# Minibinder substitutions against UPF0145 protein RHOS4_20440

The target is UPF0145 protein RHOS4_20440 from Rhodobacterales.

Target sequence: MIVTTTPNIEGYQIATYHGIVTGEAILGANVIRDLFAGITDFIGGRSGAYEKELGRARETALSEMEEAARAKGANAVVGVDLDYEVINNMLMVSASGTAVTIA

Starting binder sequence: SEEEERIELILKLFRKRMLKKMGKNPEGMSDEEMGKEIKKGAKNREVSVEMIFEVLKDLLKYLPWGEGFEDEVIRENAKDIYDDMKQ

Here is the predicted structure of the unmutated complex.
């Protein structure tokens, strides 16, 4: 399935609009310390828990959105946006897009 | 990636701002040199949890997810970072 931030996919036409699809993942407030942990240890740039946790959250949100699109009979999701919101001191990562059939 | 570059900049700014709050000049210092000075400052009480909290609060606004946490939660994370610095 093609998943893109653009409203269209060059070389294809949108045959059907299936509606809005979303997915979410939640992280704890420890994301703050995970980002800044080891600041004095100087492994240049972070590669570790923060990147893995946030990357996994994005992947989960996108995967759930994709599954919702497939359930509607779509073969692509366009206009994809990732958003972040803190709710009750937890970080919600959200994916949204428009499920479509392209030809 | 753009996000990785943003994170690298934020971590560099964190080091620089911590040093400035310690009354030190970060100009000409490598990331490693800055971190060693900050670690020494944590061990000798030149760095405090409140200093870390203030720097975190300013820098979180440059992250797409960084706003909306209550000060108490940011301060709890600052305490964890402080404890890590002292090791």
């Amino acid at each position: 399935m093609i998943v893109t931030t653009t409203p269209n996919i060059e070389g294809y036409q949108i045959a059907t609009y299936h509606g809005i699809v979303t997915g979410e993942a939640i992280l704890g407030a420890n994301v703050i310390r995970d980002l800044f942990a080891g600041i004095t240890d100087f492994i240049g740039g972070r590669s570790g828990a923060y990147e893995k946790e946030l990357g996994r959250a994005r992947e989960t949100a996108l995967s759930e959105m994709e599954e919702a699109a497939r359930a509607k009979g779509a073969n692509a999701v366009v206009g994809v946006d990732l958003d972040y919101e803190v709710i009750n001191n937890m970080l919600m990562v959200s994916a949204s897009g428009t499920a479509v059939t392209i030809a | 990636s753009e996000e990785e570059e943003r994170i690298e900049l934020i971590l560099k700014l964190f080091r620089k701002r911590m040093l400035k709050k310690m009354g030190k000049n970060p100009e000409g210092m490598s990331d490693e040199e800055m971190g060693k000075e900050i670690k020494k400052g944590a061990k000798n009480r030149e760095v405090s949890v409140e200093m870390i909290f203030e720097v975190l609060k300013d820098l979180l606004k440059y992250l797409p997810w960084g706003e909306g946490f209550e000060d108490e939660v940011i301060r709890e994370n600052a305490k964890d970072i402080y404890d890590d610095m002292k090791q």

All structures here are computed models, and the binding outcomes drawn from them are predictions rather than measurements.

## L11->R

L11, in the binder's first helix, rests against target F36, I39 and R46. For the L11->R variant, the predicted strength of binding grows, and this design becomes the parent.

Arginine keeps the I39 contact, touches target L35, hydrogen-bonds to its backbone and forms a salt bridge with target E51. Its long stem and charged tip probably help here by serving both nonpolar and acidic neighbors.

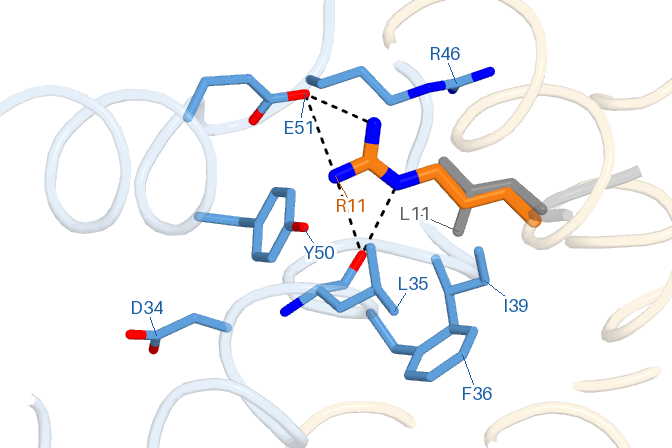
L11->R near target L35, I39 and E51, with the old side chain in gray, the new one in orange and target residues in blue. Here and below, any dashes link polar atoms that lie close in one sampled model; only those that persist from model to model count as bonds in the text.

## R11->Y and I81->K

Binder R11 engages target L35, I39 and E51, while I81 in the fourth helix lies against target R33 and F36. Carrying both substitutions, the binder is probably far weaker than the parent.

The model cannot place it reliably, so its contacts are unknown. Losing the salt bridge or putting lysine beside the positive R33 could each be costly.

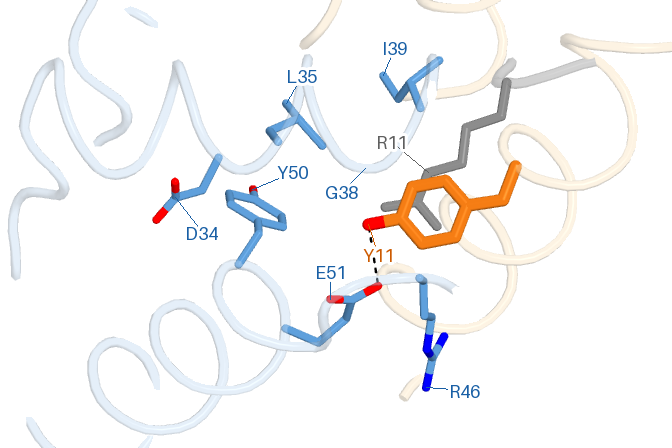
R11->Y with target L35, I39 and E51.

## E70->D

Binder loop residue E70 touches target N89 and makes a backbone hydrogen bond with it. With E70->D in place, the binder is predicted to underperform the parent.

Aspartate keeps both interactions and adds another hydrogen bond to N89, so the contacts do not explain the decline.

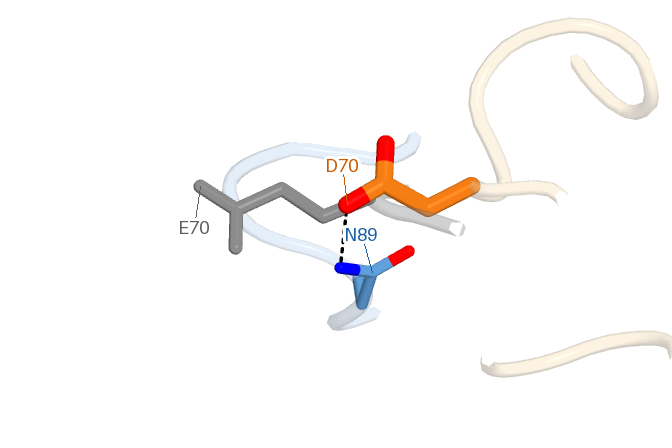
E70->D beside target N89.

## R11->L and N77->S

Binder R11 pairs with target E51. N77, in the fourth helix, hydrogen-bonds to the backbone of target A29 and R33 and touches I32 and R33. Should both substitutions be made, recognition of the target is expected to deteriorate sharply.

Leucine returns to target F36 and I39, and serine retains only I32. Both positions lose their polar bonds. The drop exceeds the gain from L11->R, suggesting that serine's short reach adds to the cost.

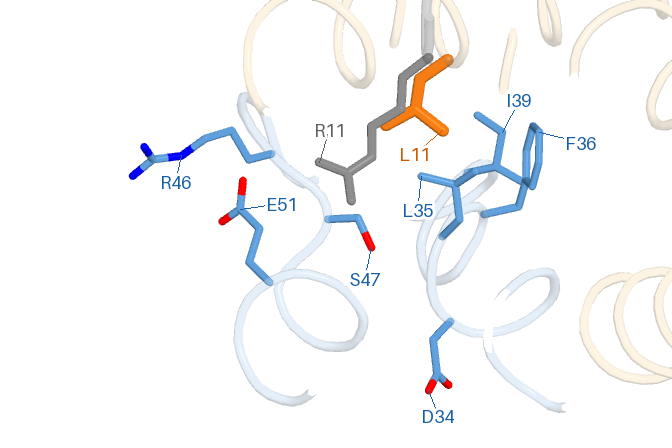
R11->L among target L35, F36, I39 and E51.

## I10->L and G68->A

Binder I10, in the first helix, meets target F36, and loop residue G68 grazes target V86 and N89. The variant with both substitutions is predicted to bind less tightly than the parent.

The binder shifts, leaving L10 only brushing target I39 and A68 against target Y84 and E85. Binder R11 loses its salt bridge, and binder W65 its hydrogen bond to target Y50. Either substitution might drive the movement.

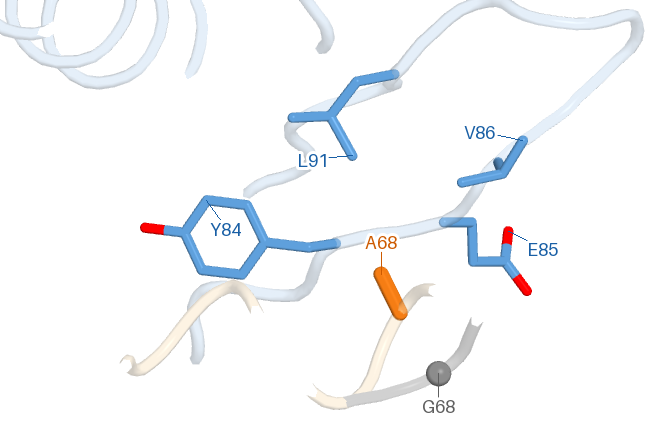
G68->A near target Y84, E85 and V86, with the old binder laid onto the new pose.

## R11->V and L63->A

Binder R11 bonds to target L35 and E51, whereas loop residue L63 only skims target L35 and Y50. Introduced together, R11->V and L63->A are a large setback for predicted binding.

V11 touches only target R46, and A63 still skims L35. Short, branched valine probably replaces neither arginine's bonds nor its nonpolar reach, though L63->A may share the cost.

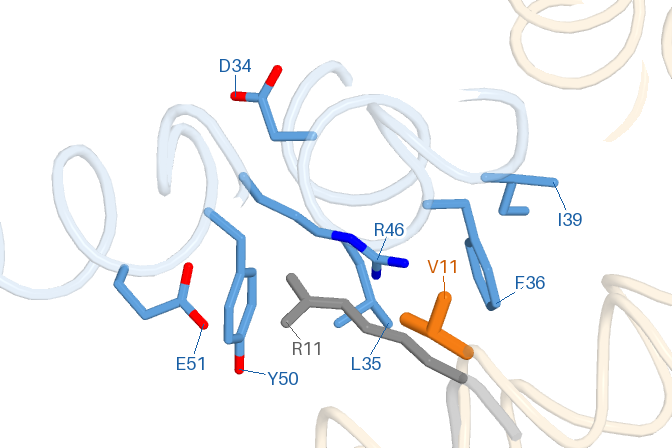
R11->V with target L35, I39, R46 and E51.

## G35->T and F69->L

Binder G35, in the second helix, lightly touches target I39 and T40. Loop residue F69 lies against target I32, V86 and N89. For this variant, the computed strength of binding shrinks.

T35 reaches target F42, and L69 trades target N89 for F36. Binder R11 loses its salt bridge and binder I81 leaves F36, so the added contacts may come at the expense of better ones.

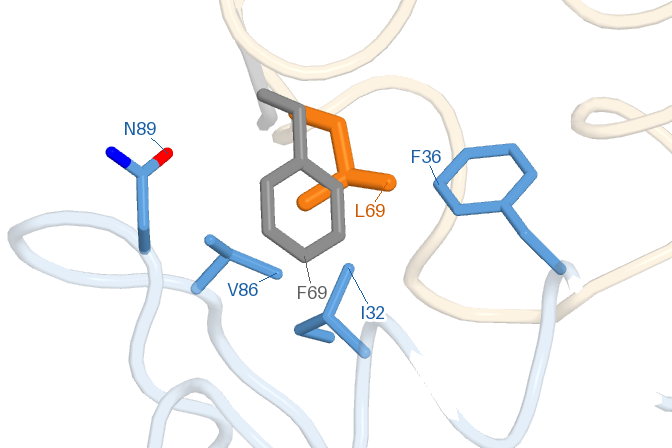
F69->L among target I32, F36, V86 and N89, with the old binder laid onto the new pose.

## E8->S and I81->V

Binder E8, in the first helix, sits near the like-charged target E51, and I81 contacts target R33 and F36. Carrying both substitutions, the binder is probably weaker than the parent.

S8 makes no lasting contact, and V81 moves to target T40 as the binder repositions. The bonds from binder R11 to target E51 and binder W65 to target Y50 disappear, plausibly outweighing any relief from charge repulsion.

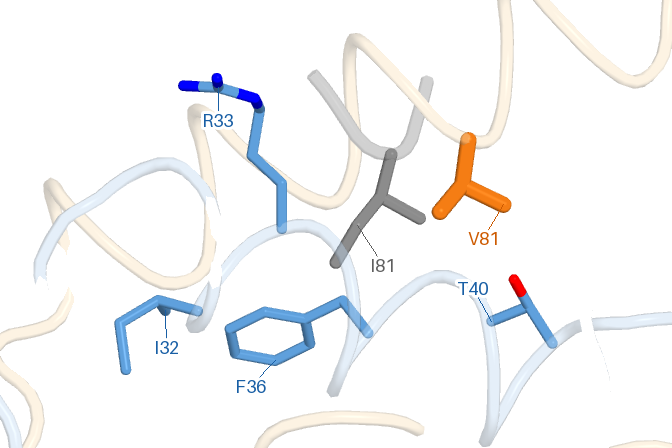
I81->V near target R33, F36 and T40.

## W65->N

Binder loop residue W65 nestles among target V31, I32, L35, Y50, Y84 and L91, hydrogen-bonding to Y50. With W65->N in place, the binder is predicted to underperform the parent by a wide margin.

Asparagine only touches target E85 and bonds to the Y84 backbone. This lone substitution points to tryptophan as an anchor, since a small amide cannot cover the hydrophobic patch as its rings do.

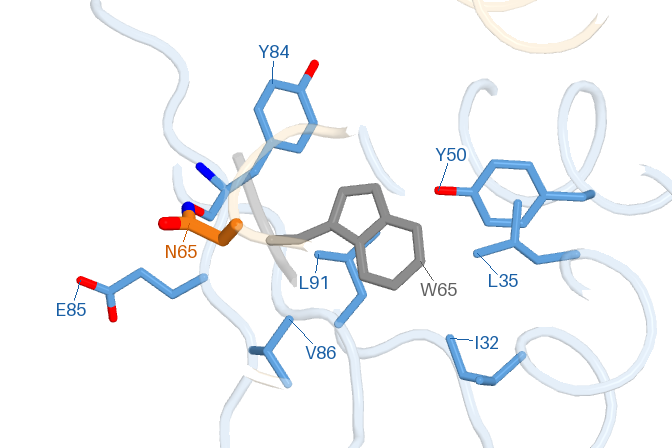
W65->N with target I32, L35, Y50, Y84 and E85.

## E67->Q and N77->Q

Binder loop residue E67 brushes target V86, and N77 bonds to the backbone of target A29 and R33. Should both become glutamine, predicted recognition of the target continues essentially unaltered, and the parent stays.

Q67 has no persistent contact. Q77 preserves both backbone bonds and adds one to target I32, suggesting that either amide can serve here.

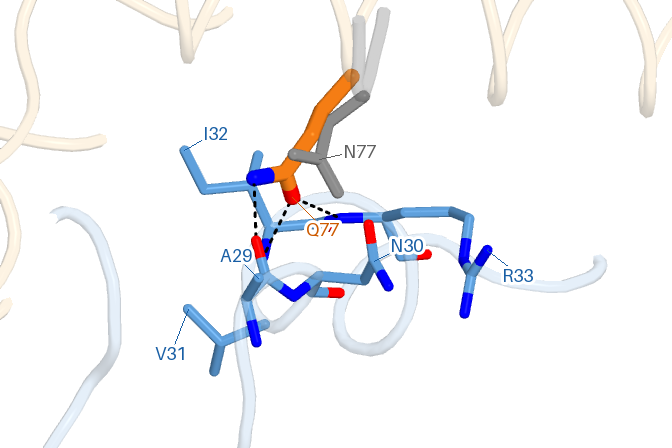
N77->Q beside target A29, N30, I32 and R33.

## F14->L and V73->I

Binder F14, in the first helix, covers target F36 and I39, while V73 in the fourth meets target N89. This variant is predicted to bind less tightly than the parent.

I73 keeps N89, but L14 leaves F36 and lies against target I39, T40 and F42. Losing the aromatic contact with F36 is a plausible cause, though neither substitution is tested alone.

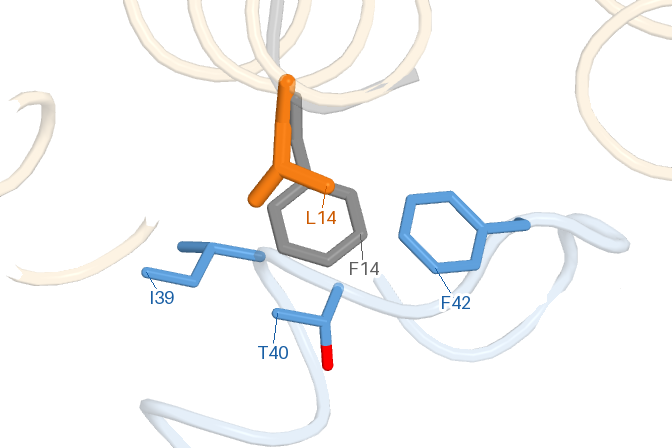
F14->L near target I39, T40 and F42, with the old binder laid onto the new pose.

## L56->V and D80->F

Binder L56, in the third helix, touches target I32 and F36. D80, in the fourth, forms a salt bridge with target R33. Introduced together, these substitutions improve predicted binding, and the design becomes the parent.

V56 keeps F36, which binder L59 now also reaches. F80 gives up the salt bridge but stays against R33. An aromatic ring can pair favorably with arginine, and valine may let the helix settle closer, but their contributions cannot be separated.

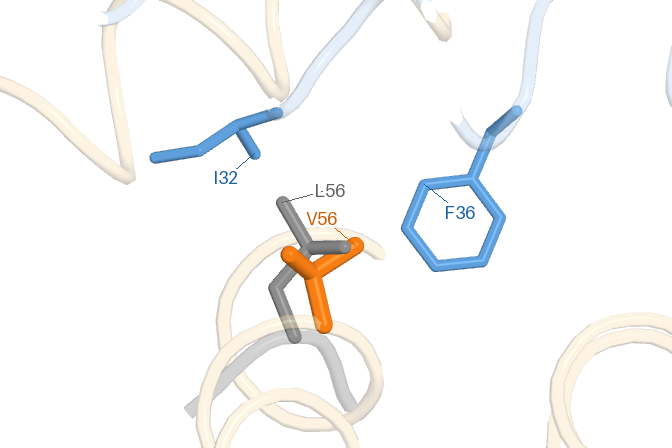
L56->V beside target I32 and F36.

## I52->V and E70->D

Binder I52, in the third helix, has no sustained target contact, and E70 meets target N89. The variant with both substitutions is predicted to bind more tightly than the parent and replaces it.

V52 remains out of contact, while D70 again adds a hydrogen bond to N89. Because E70->D alone fares worse in the earlier parent, that bond is an insufficient explanation. I52->V or the changed background may matter.

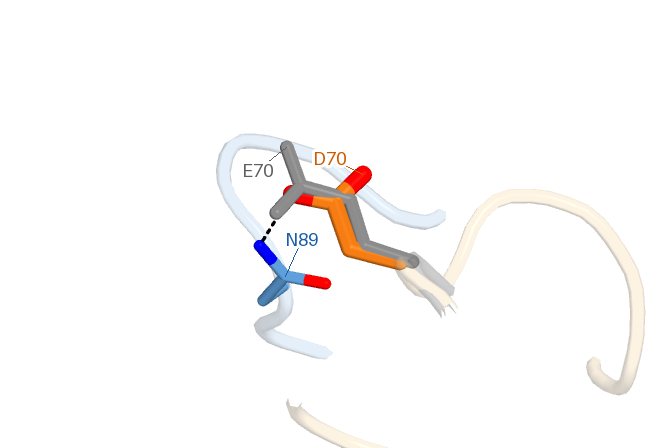
E70->D next to target N89.

## R11->L

Binder R11 still bonds to the target L35 backbone and E51. Introduced into this parent, R11->L is a neutral change for predicted binding, and arginine is retained.

Leucine loses both bonds but contacts target L35, F36 and I39, while binder M85 also reaches I39. Nonpolar contact apparently compensates here, so arginine's advantage depends on the rest of the binder.

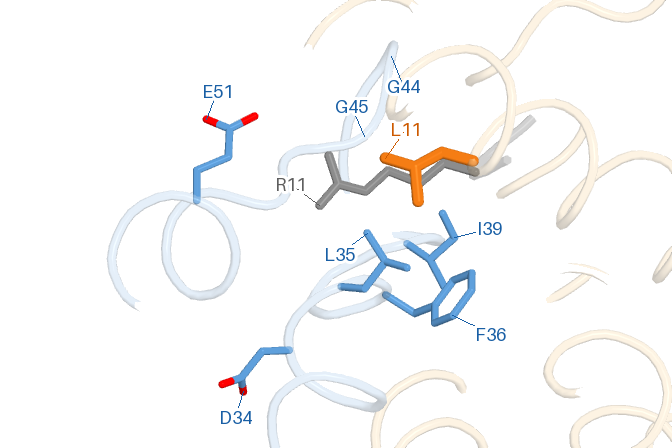
R11->L among target L35, F36, I39 and E51.

## V56->Y

Binder V56 sits against target F36. For the V56->Y variant, the modeled strength of binding shrinks greatly.

Tyrosine adds contact with target I32 and a hydrogen bond to the R33 backbone. However, binder R11 loses its salt bridge and binder P64 leaves target Y84. The bulky ring probably disturbs the wider fit.

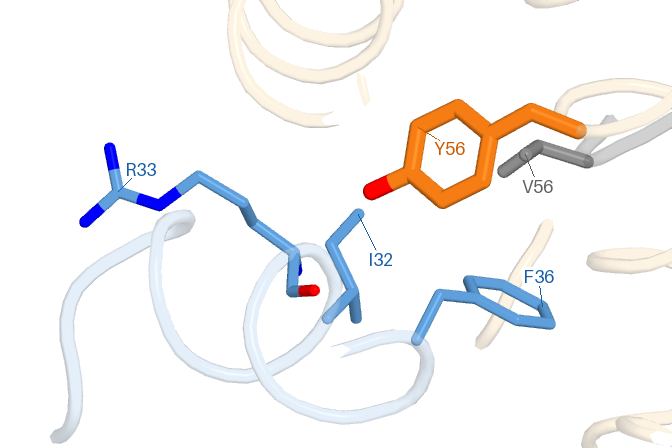
V56->Y with target I32, R33 and F36.

## V56->A

The parent's V56 contacts only target F36. Carrying V56->A, the binder is probably no different in strength from the parent, which is kept.

Alanine hardly reaches F36, and binder L59 loses it too. Position 56 seems to tolerate a small side chain much better than a large one.

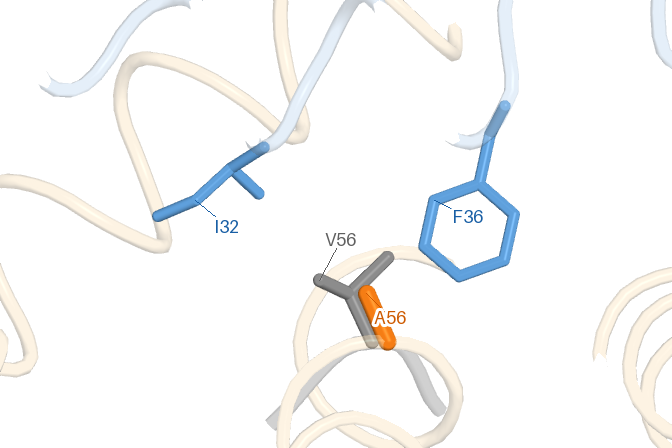
V56->A near target I32 and F36.

## E32->R and K39->F

In the binder's second helix, E32 touches target F42, while K39 meets target T40 and forms a salt bridge with D41. With both substitutions in place, the binder is predicted to match the parent, and neither is adopted.

Binder R32 has no regular contact, and F39 keeps only T40. The lost interactions seem dispensable, perhaps because they are exposed to water.

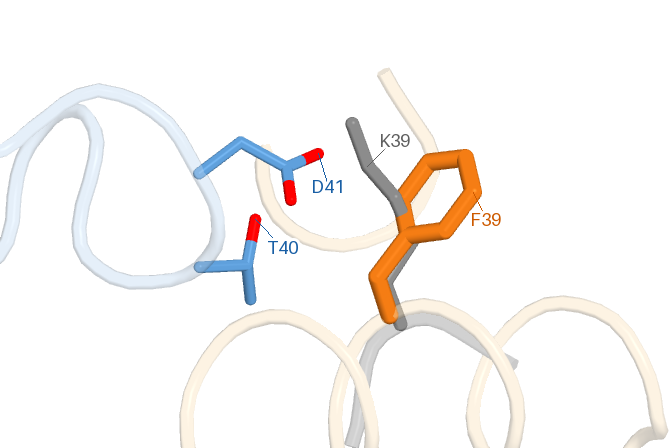
K39->F beside target T40 and D41.

## L60->F

Binder L60, in the third helix, rests on target I32. Should L60->F be made, recognition of the target is expected to stay about the same, so leucine remains.

Phenylalanine also meets I32, and nearby binder L63 and F69 gain target L35 and M90, respectively. The site appears to accept either hydrophobic side chain.

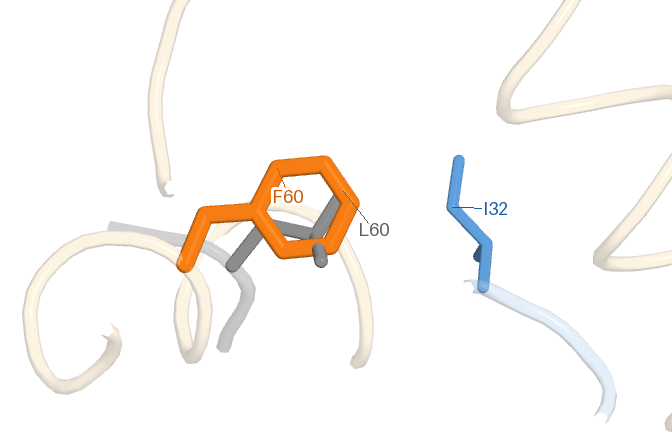
L60->F against target I32.

## The resulting binder

The best design comes from the I52->V and E70->D step and also carries L11->R, L56->V and D80->F. Its interface is modeled with confidence, and its predicted binding is far better than that of the starting binder.

Final binder sequence: SEEEERIELIRKLFRKRMLKKMGKNPEGMSDEEMGKEIKKGAKNREVSVEMVFEVVKDLLKYLPWGEGFDDEVIRENAKFIYDDMKQ

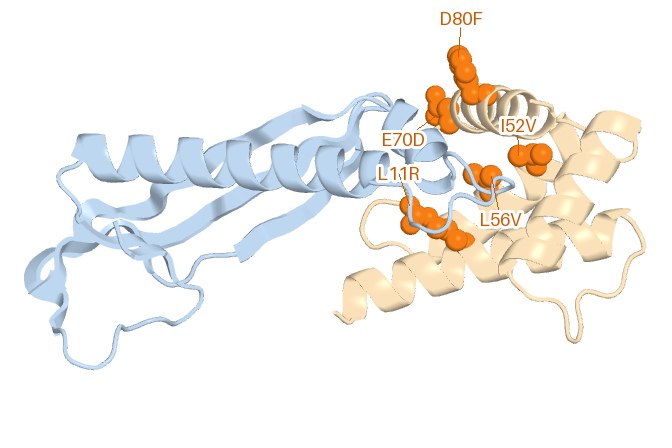
The whole final complex, with the target in pale blue, the binder in pale orange and side chains that differ from the start as orange spheres.

## What the target wants from a binder

The predictions favor broad nonpolar coverage of target I32, L35, F36 and I39, supported by a few polar bonds. The clearest anchor is binder W65, whose large aromatic side chain spans the patch around target L35, Y50 and Y84. Binder F14 and I81 on target F36, and F69 on target I32 and V86, also look worth keeping, although they are only changed in pairs with other residues.

At binder position 11, the models favor arginine reaching target L35 and E51, with leucine comparable in the final background. Position 77 suits an amide that reaches the target backbone at A29 and R33. Position 56 suits valine or alanine, and position 60 leucine or phenylalanine. F80 against target R33 and D70 against target N89 belong to favorable combinations but have no demonstrated benefit alone.

The predictions argue against a small polar residue at binder position 65 or tyrosine at 56 and, less directly, against valine or tyrosine at 11 and serine at 77. An extra local contact is a poor guide by itself, since several designs gain one while losing interactions elsewhere and are predicted to bind more weakly.